# Mutating a nanobody against a Yersiniaceae DUF306 domain-containing protein

Target sequence: MKKVFILIFGAVITMSSYASNEYYCKTAIKTDRTIKSVAKDRAWLGIIKVTDYGNGFTVHFDGHYNMQDFDSGKISPVGQKGHMNIKTESDSSITEYFKYDSTYRLFNYVNNKKRFDLNLYACESKDGTLIKKL

Starting nanobody binder, numbered sequentially: QVQLAETGGGLVQPGGARTLSCAASESISSIYIMGWYRQAPGKPRELVAEIHKDGFTMYGDSLKGRFTISRDNAANTVNLQMNNLAPEDTALYYCNALEIRRKKLNEYWGQGTQVTVSS

Predicted starting complex, target first:
């Protein structure tokens, strides 16, 4: 963690230099929770990129699968190994974001009903480095 | 091919308890999600519980904390403890597993085990 101190009018403001890491999650499983039949409700999305900026992360679809990117905002500790945030995406949509050990997980809700889950496993940097814990 | 075998179904009185077990024919080390679904007559199949490779668990909305899923990797089994059973829990219970093998999502289902809660 890099910190830069800036003095303004006699006050010290600590500004952290964010260290962002790019991970490629080789196993990305999406579950469509709107489908009652289980024959086609799960899909492997191939490799999904995640930018982990330390206190949050962004899941990148770059327009693929008719999906926009999902950004967690600031995640906070939950339980022994997890970090999470609940973020309002729009008037009718919220998303729960989880980082747990070396897994990223999203639960999206529309009108208070589960829309989909996204579970991202096997997330490694370009050089094969695994996700570091916060 | 992974084959799933459910056991533990049968007739139970209201308020009773029952444990369902799902045995996999192969190592479950490559299985990312295992779970239980149920289907009552005239209703769509619904999620009961799932357990992920990292230990994360999730439950269907209407279960009120009465059910607990667990995974025994050494025995290649996933178990569903059901407590305080009621007639609305009467259903055919299916084991499910999701595996990534050879860059392909493979989905496996058991044949189901019937749980009947007498009224």

All structures and binding effects described here were computed, and none was measured.

## H52L

Following H52L, predicted binding fell sharply. In the parent sequence, CDR2 residue His52 hydrogen-bonded to target Tyr121. Leucine's side chain cannot make that bond, which may explain why the mutant had no reliable pose.

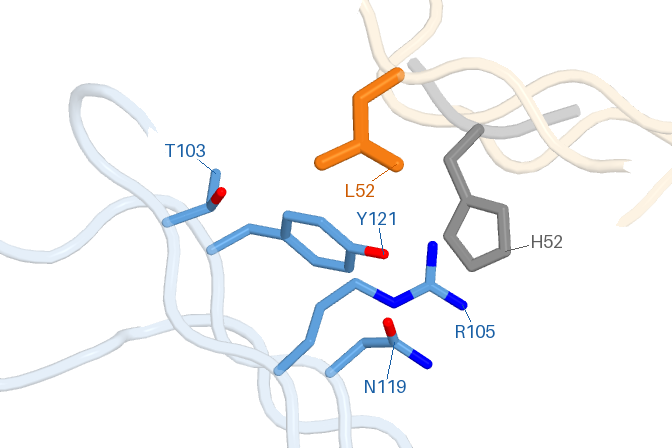
H52L near target Arg105, Asn119 and Tyr121, with the old side chain gray, the new one orange and target residues blue. In every panel, a dashed line is a polar contact in that particular model; the text follows the consensus of the predictions, so the two can differ.

## D54N and E107V

The binder with D54N and E107V was expected to bind less avidly than the parent sequence. In CDR2, Asn54 traded a salt bridge with target Arg105 for a hydrogen bond to target Thr103. In CDR3, Val107 lost glutamate's bridge to target Arg42 and found no lasting partner. Either lost charge could have mattered.

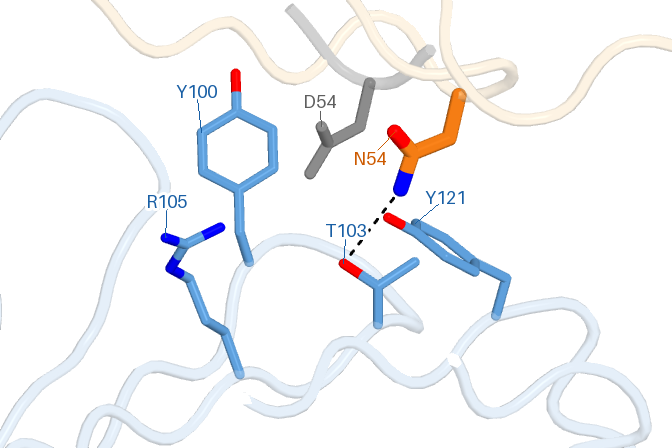
D54N near target Thr103 and Arg105.

## D54N

D54N alone also weakened predicted affinity. Asn54 again bonded to target Thr103 and lost the salt bridge to target Arg105. Asparagine is about the size of aspartate but neutral, so the charge seemed important.

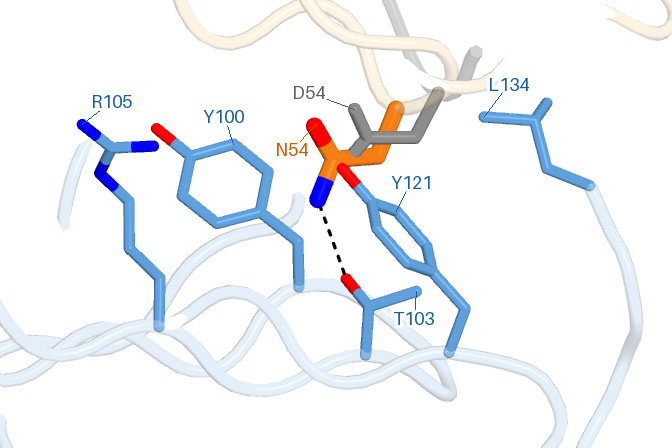
D54N near target Tyr100, Thr103 and Arg105.

## Y32T and L98Q

When Y32T and L98Q were applied, modelled binding dropped steeply. CDR1 residue Tyr32 had hydrogen-bonded to target Thr27 and lain against target Thr27, Ile29 and Tyr121, while CDR3 residue Leu98 rested on target Arg42. The polar replacements may have packed poorly, but with no dependable pose, neither could be singled out.

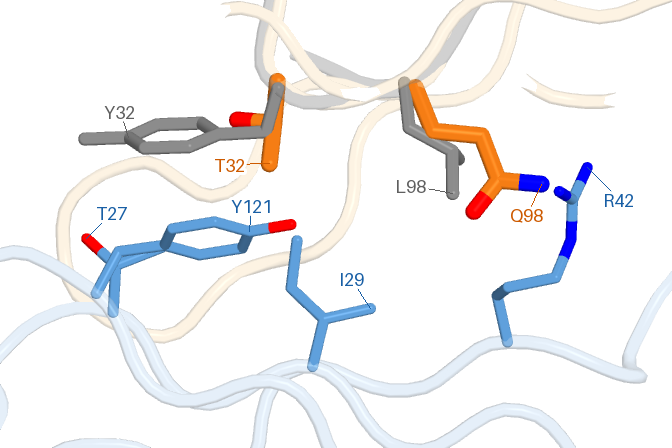
Y32T and L98Q laid onto the parent's pose, near target Thr27, Ile29, Arg42 and Tyr121.

## Y32P

Y32P made the binder more potent in the predictions and became the parent sequence. Pro32 gave up the hydrogen bond but still touched target Thr27 and Tyr121. Binder His52 and Lys53 gained packing against target Tyr121, and binder Asp54 against target Tyr100. The compact ring may have let CDR2 settle closer.

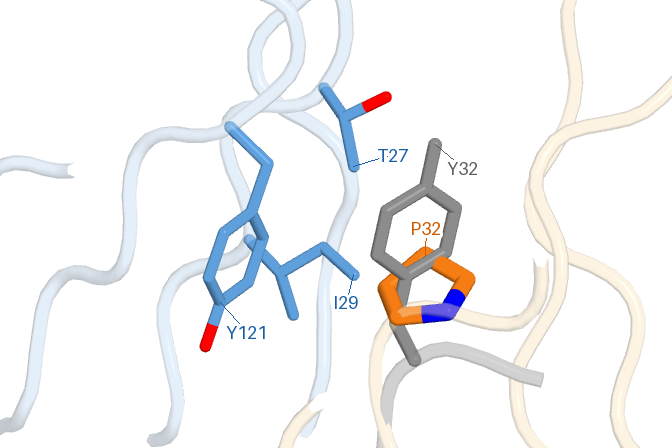
Y32P near target Thr27, Ile29 and Tyr121.

## P32E and H52P

For P32E with H52P, the computed verdict was much weaker binding. Glu32 hydrogen-bonded to target Thr27 and, through a backbone contact, to target Tyr121. Pro52 still touched that tyrosine but lost histidine's bond to it, and binder Asp54 lost its bond to target Thr103. Disruption of CDR2 may have outweighed the gains, though neither mutation was tested alone.

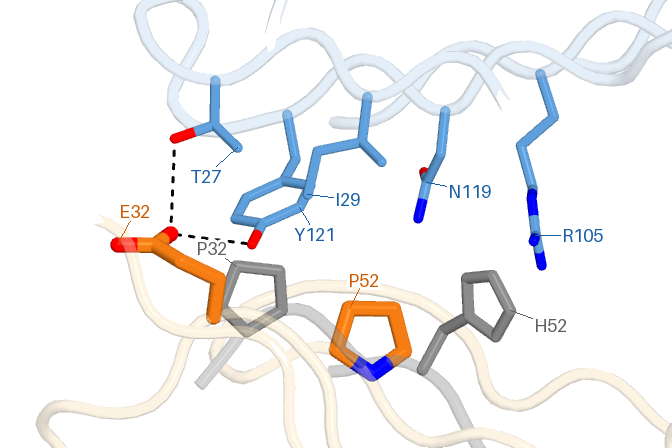
P32E and H52P near target Thr27, Asn119 and Tyr121.

## L105D

After L105D, predicted binding was greatly reduced, and no trustworthy pose emerged. CDR3 residue Leu105 had nestled against target Arg42 and Ala43. Despite the nearby arginine, this spot appeared to need nonpolar packing more than a negative charge.

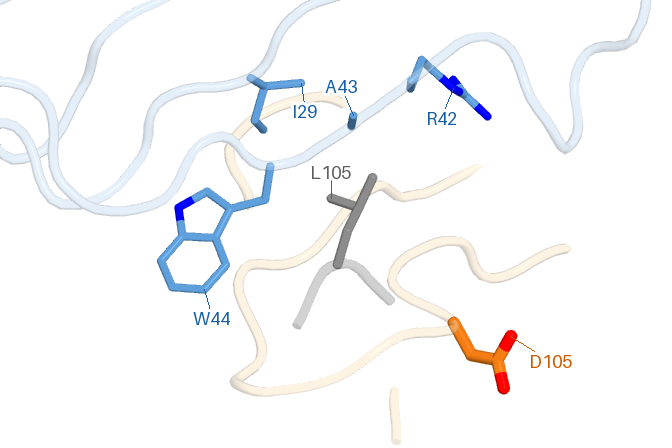
L105D laid onto the parent's pose, near target Arg42, Ala43 and Trp44.

## D54F and F56E

The mutant with D54F and F56E was predicted to bind less avidly than its parent. Phe54 lost the salt bridge to target Arg105 and touched target Ala122 instead. Glu56 abandoned phenylalanine's packing against target Arg105 and Phe107, hydrogen-bonding to target Ser102 and the Ala122 backbone. The whole binder shifted, and its Pro32 and Tyr37 lost contacts, which the new bonds apparently did not offset.

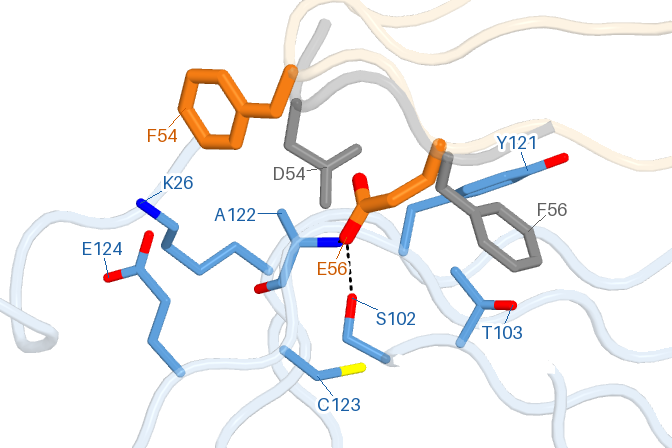
D54F and F56E, with the old binder laid onto the new pose, near target Ser102, Thr103, Tyr121 and Ala122.

## I100V and L105Y

Together, I100V and L105Y severely weakened computed affinity. In CDR3, the shorter Val100 kept target Thr27 and Trp44 but lost target Ile29. Tyr105 left leucine's place against target Arg42 and Ala43 for target Trp44. This mutant alone could not show which change mattered.

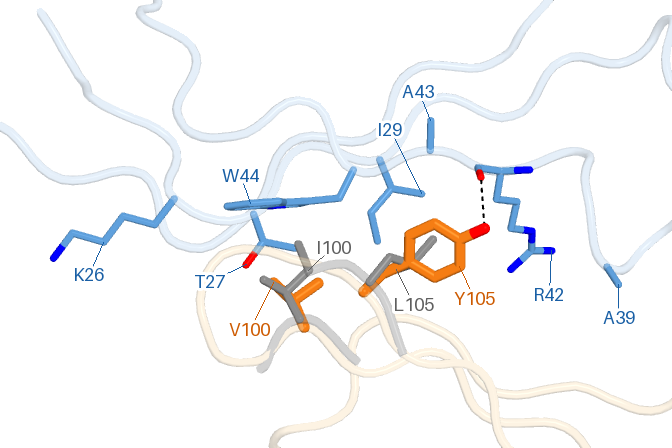
I100V and L105Y near target Thr27, Ile29, Arg42, Ala43 and Trp44.

## E50Y

With E50Y applied, predicted binding went far down. CDR2 residue Glu50 had formed a salt bridge with target Arg33, although it also lay near the like-charged target Asp117. Tyrosine removed that repulsion but gave no credible pose, perhaps because it sacrificed the bridge and added bulk.

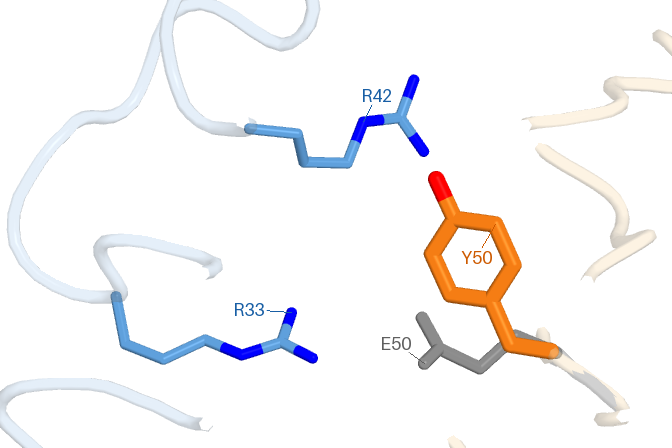
E50Y laid onto the parent's pose, near target Arg33 and Arg42.

## I100V

I100V alone left the binder about equally potent in the model and was not kept. Val100 retained isoleucine's contacts with target Thr27, Ile29 and Trp44, so the missing methyl group seemed dispensable. That pointed to L105Y as the likely problem in the earlier pair.

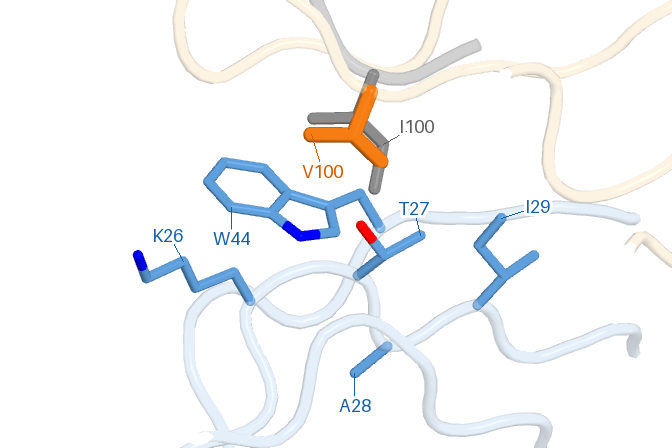
I100V near target Thr27, Ile29 and Trp44.

## L105F

The prediction for L105F was far weaker binding. Like tyrosine, Phe105 moved from target Arg42 and Ala43 to target Trp44, and binder Glu50 replaced binder Glu107 as the salt-bridge partner of Arg42. Being hydrophobic was apparently insufficient here, and leucine's branched shape probably fitted where a ring did not.

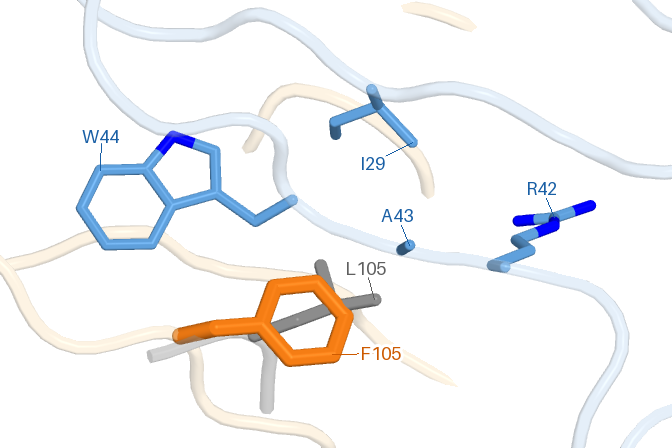
L105F near target Arg42, Ala43 and Trp44.

## D54G

Following D54G, modelled binding was much reduced. Asp54 had bridged to target Arg105, hydrogen-bonded to target Thr103 and packed against target Tyr100 and Tyr121. Glycine held none of these contacts and may also have loosened the loop.

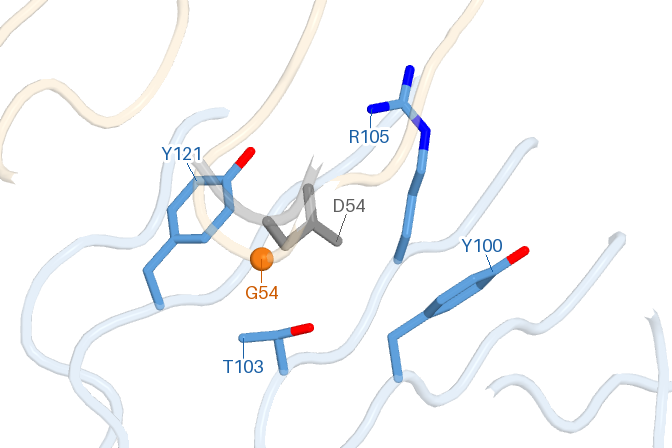
D54G near target Tyr100, Thr103, Arg105 and Tyr121.

## K53Q and L98Y

The binder with K53Q and L98Y was expected to bind more avidly, and it became the parent sequence. Gln53 touched target Tyr121 as lysine had, and Tyr98 took over leucine's contact with target Arg42. That arginine gained binder Ile33 and a salt bridge to binder Glu50, while losing polar links to binder Tyr37, Asn96 and Glu107. An aromatic ring can pair well with arginine, but neither mutation could be credited separately.

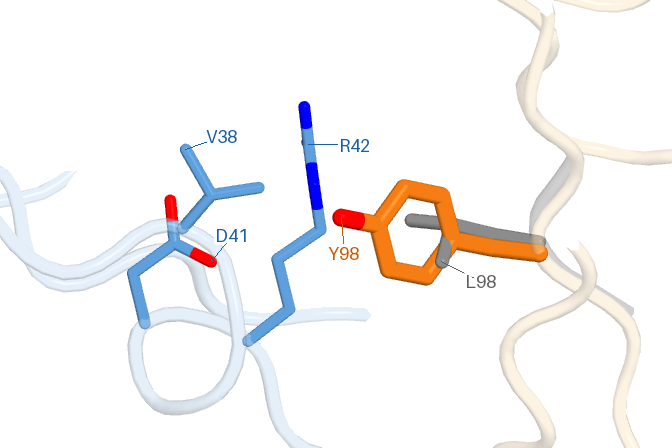
L98Y near target Val38, Asp41 and Arg42.

## P32M

P32M lowered predicted affinity. Pro32 had fitted against target Thr27, Ile29 and Tyr121, whereas the flexible Met32 reached only Thr27. Binder Glu50 and Glu107 also came near target Asp117 and Asp41, respectively. Poorer packing and charge repulsion may both have contributed.

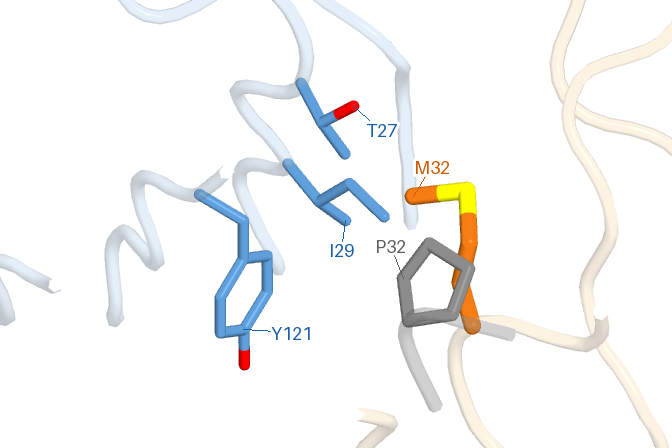
P32M near target Thr27, Ile29 and Tyr121.

## I33A and D54L

When I33A and D54L were applied, computed binding fell heavily and the pose became uncertain. Alanine shortened a CDR1 side chain that had packed against target Ile29 and Arg42. Leucine removed the carboxylate that engaged target Thr103 and Arg105. The second change echoed earlier losses at position 54, but the cost of I33A remained unknown.

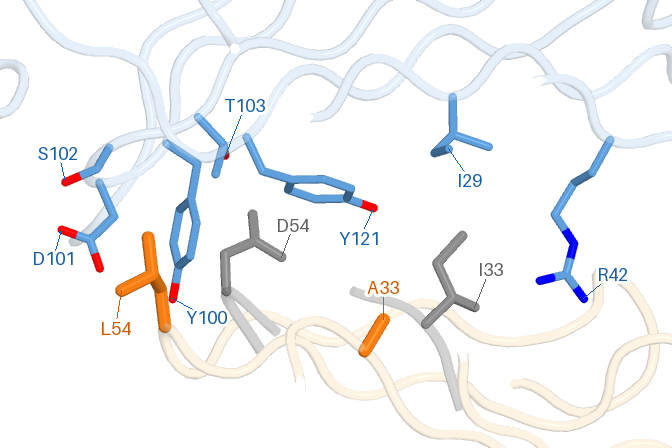
I33A and D54L near target Ile29, Arg42, Thr103 and Tyr121.

## What the predictions favored

The best design carried Y32P, K53Q and L98Y. It had a confidently modelled interface and was predicted to bind far better than the starting nanobody.

Final sequence: QVQLAETGGGLVQPGGARTLSCAASESISSIPIMGWYRQAPGKPRELVAEIHQDGFTMYGDSLKGRFTISRDNAANTVNLQMNNLAPEDTALYYCNAYEIRRKKLNEYWGQGTQVTVSS

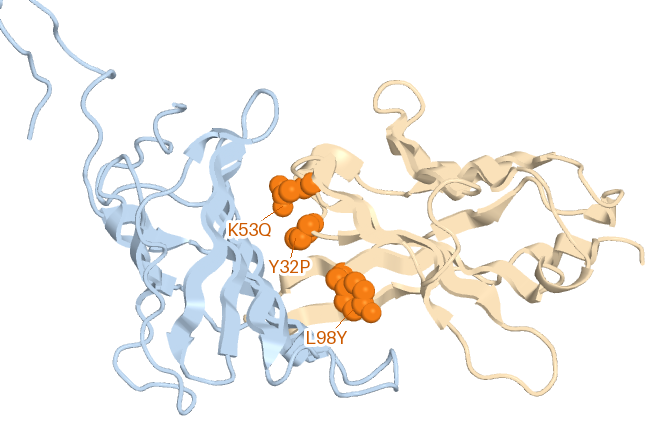
The final complex, with the target pale blue, the binder pale orange and the side chains changed from the start as orange spheres.

The predictions favored acidic binder residues facing the target's arginines: Glu50 at Arg33 and Arg42, and Asp54 at Arg105. Beside them, binder His52 supplied a hydrogen bond to target Tyr121.

Packing depended on shape. Compact Pro32 suited target Thr27, Ile29 and Tyr121, and branched Leu105 suited target Arg42 and Ala43. Binder position 100 accepted isoleucine or valine against target Trp44, while Gln53 and Tyr98 were supported only as a pair. Binder Ile33 and Phe56 added packing against target Ile29 and Phe107, respectively, but were never changed alone.

The changes to avoid were removing the charge at binder position 50 or 54, giving up the histidine at 52, swapping Pro32 for a long flexible chain, and placing an acid or an aromatic ring at 105.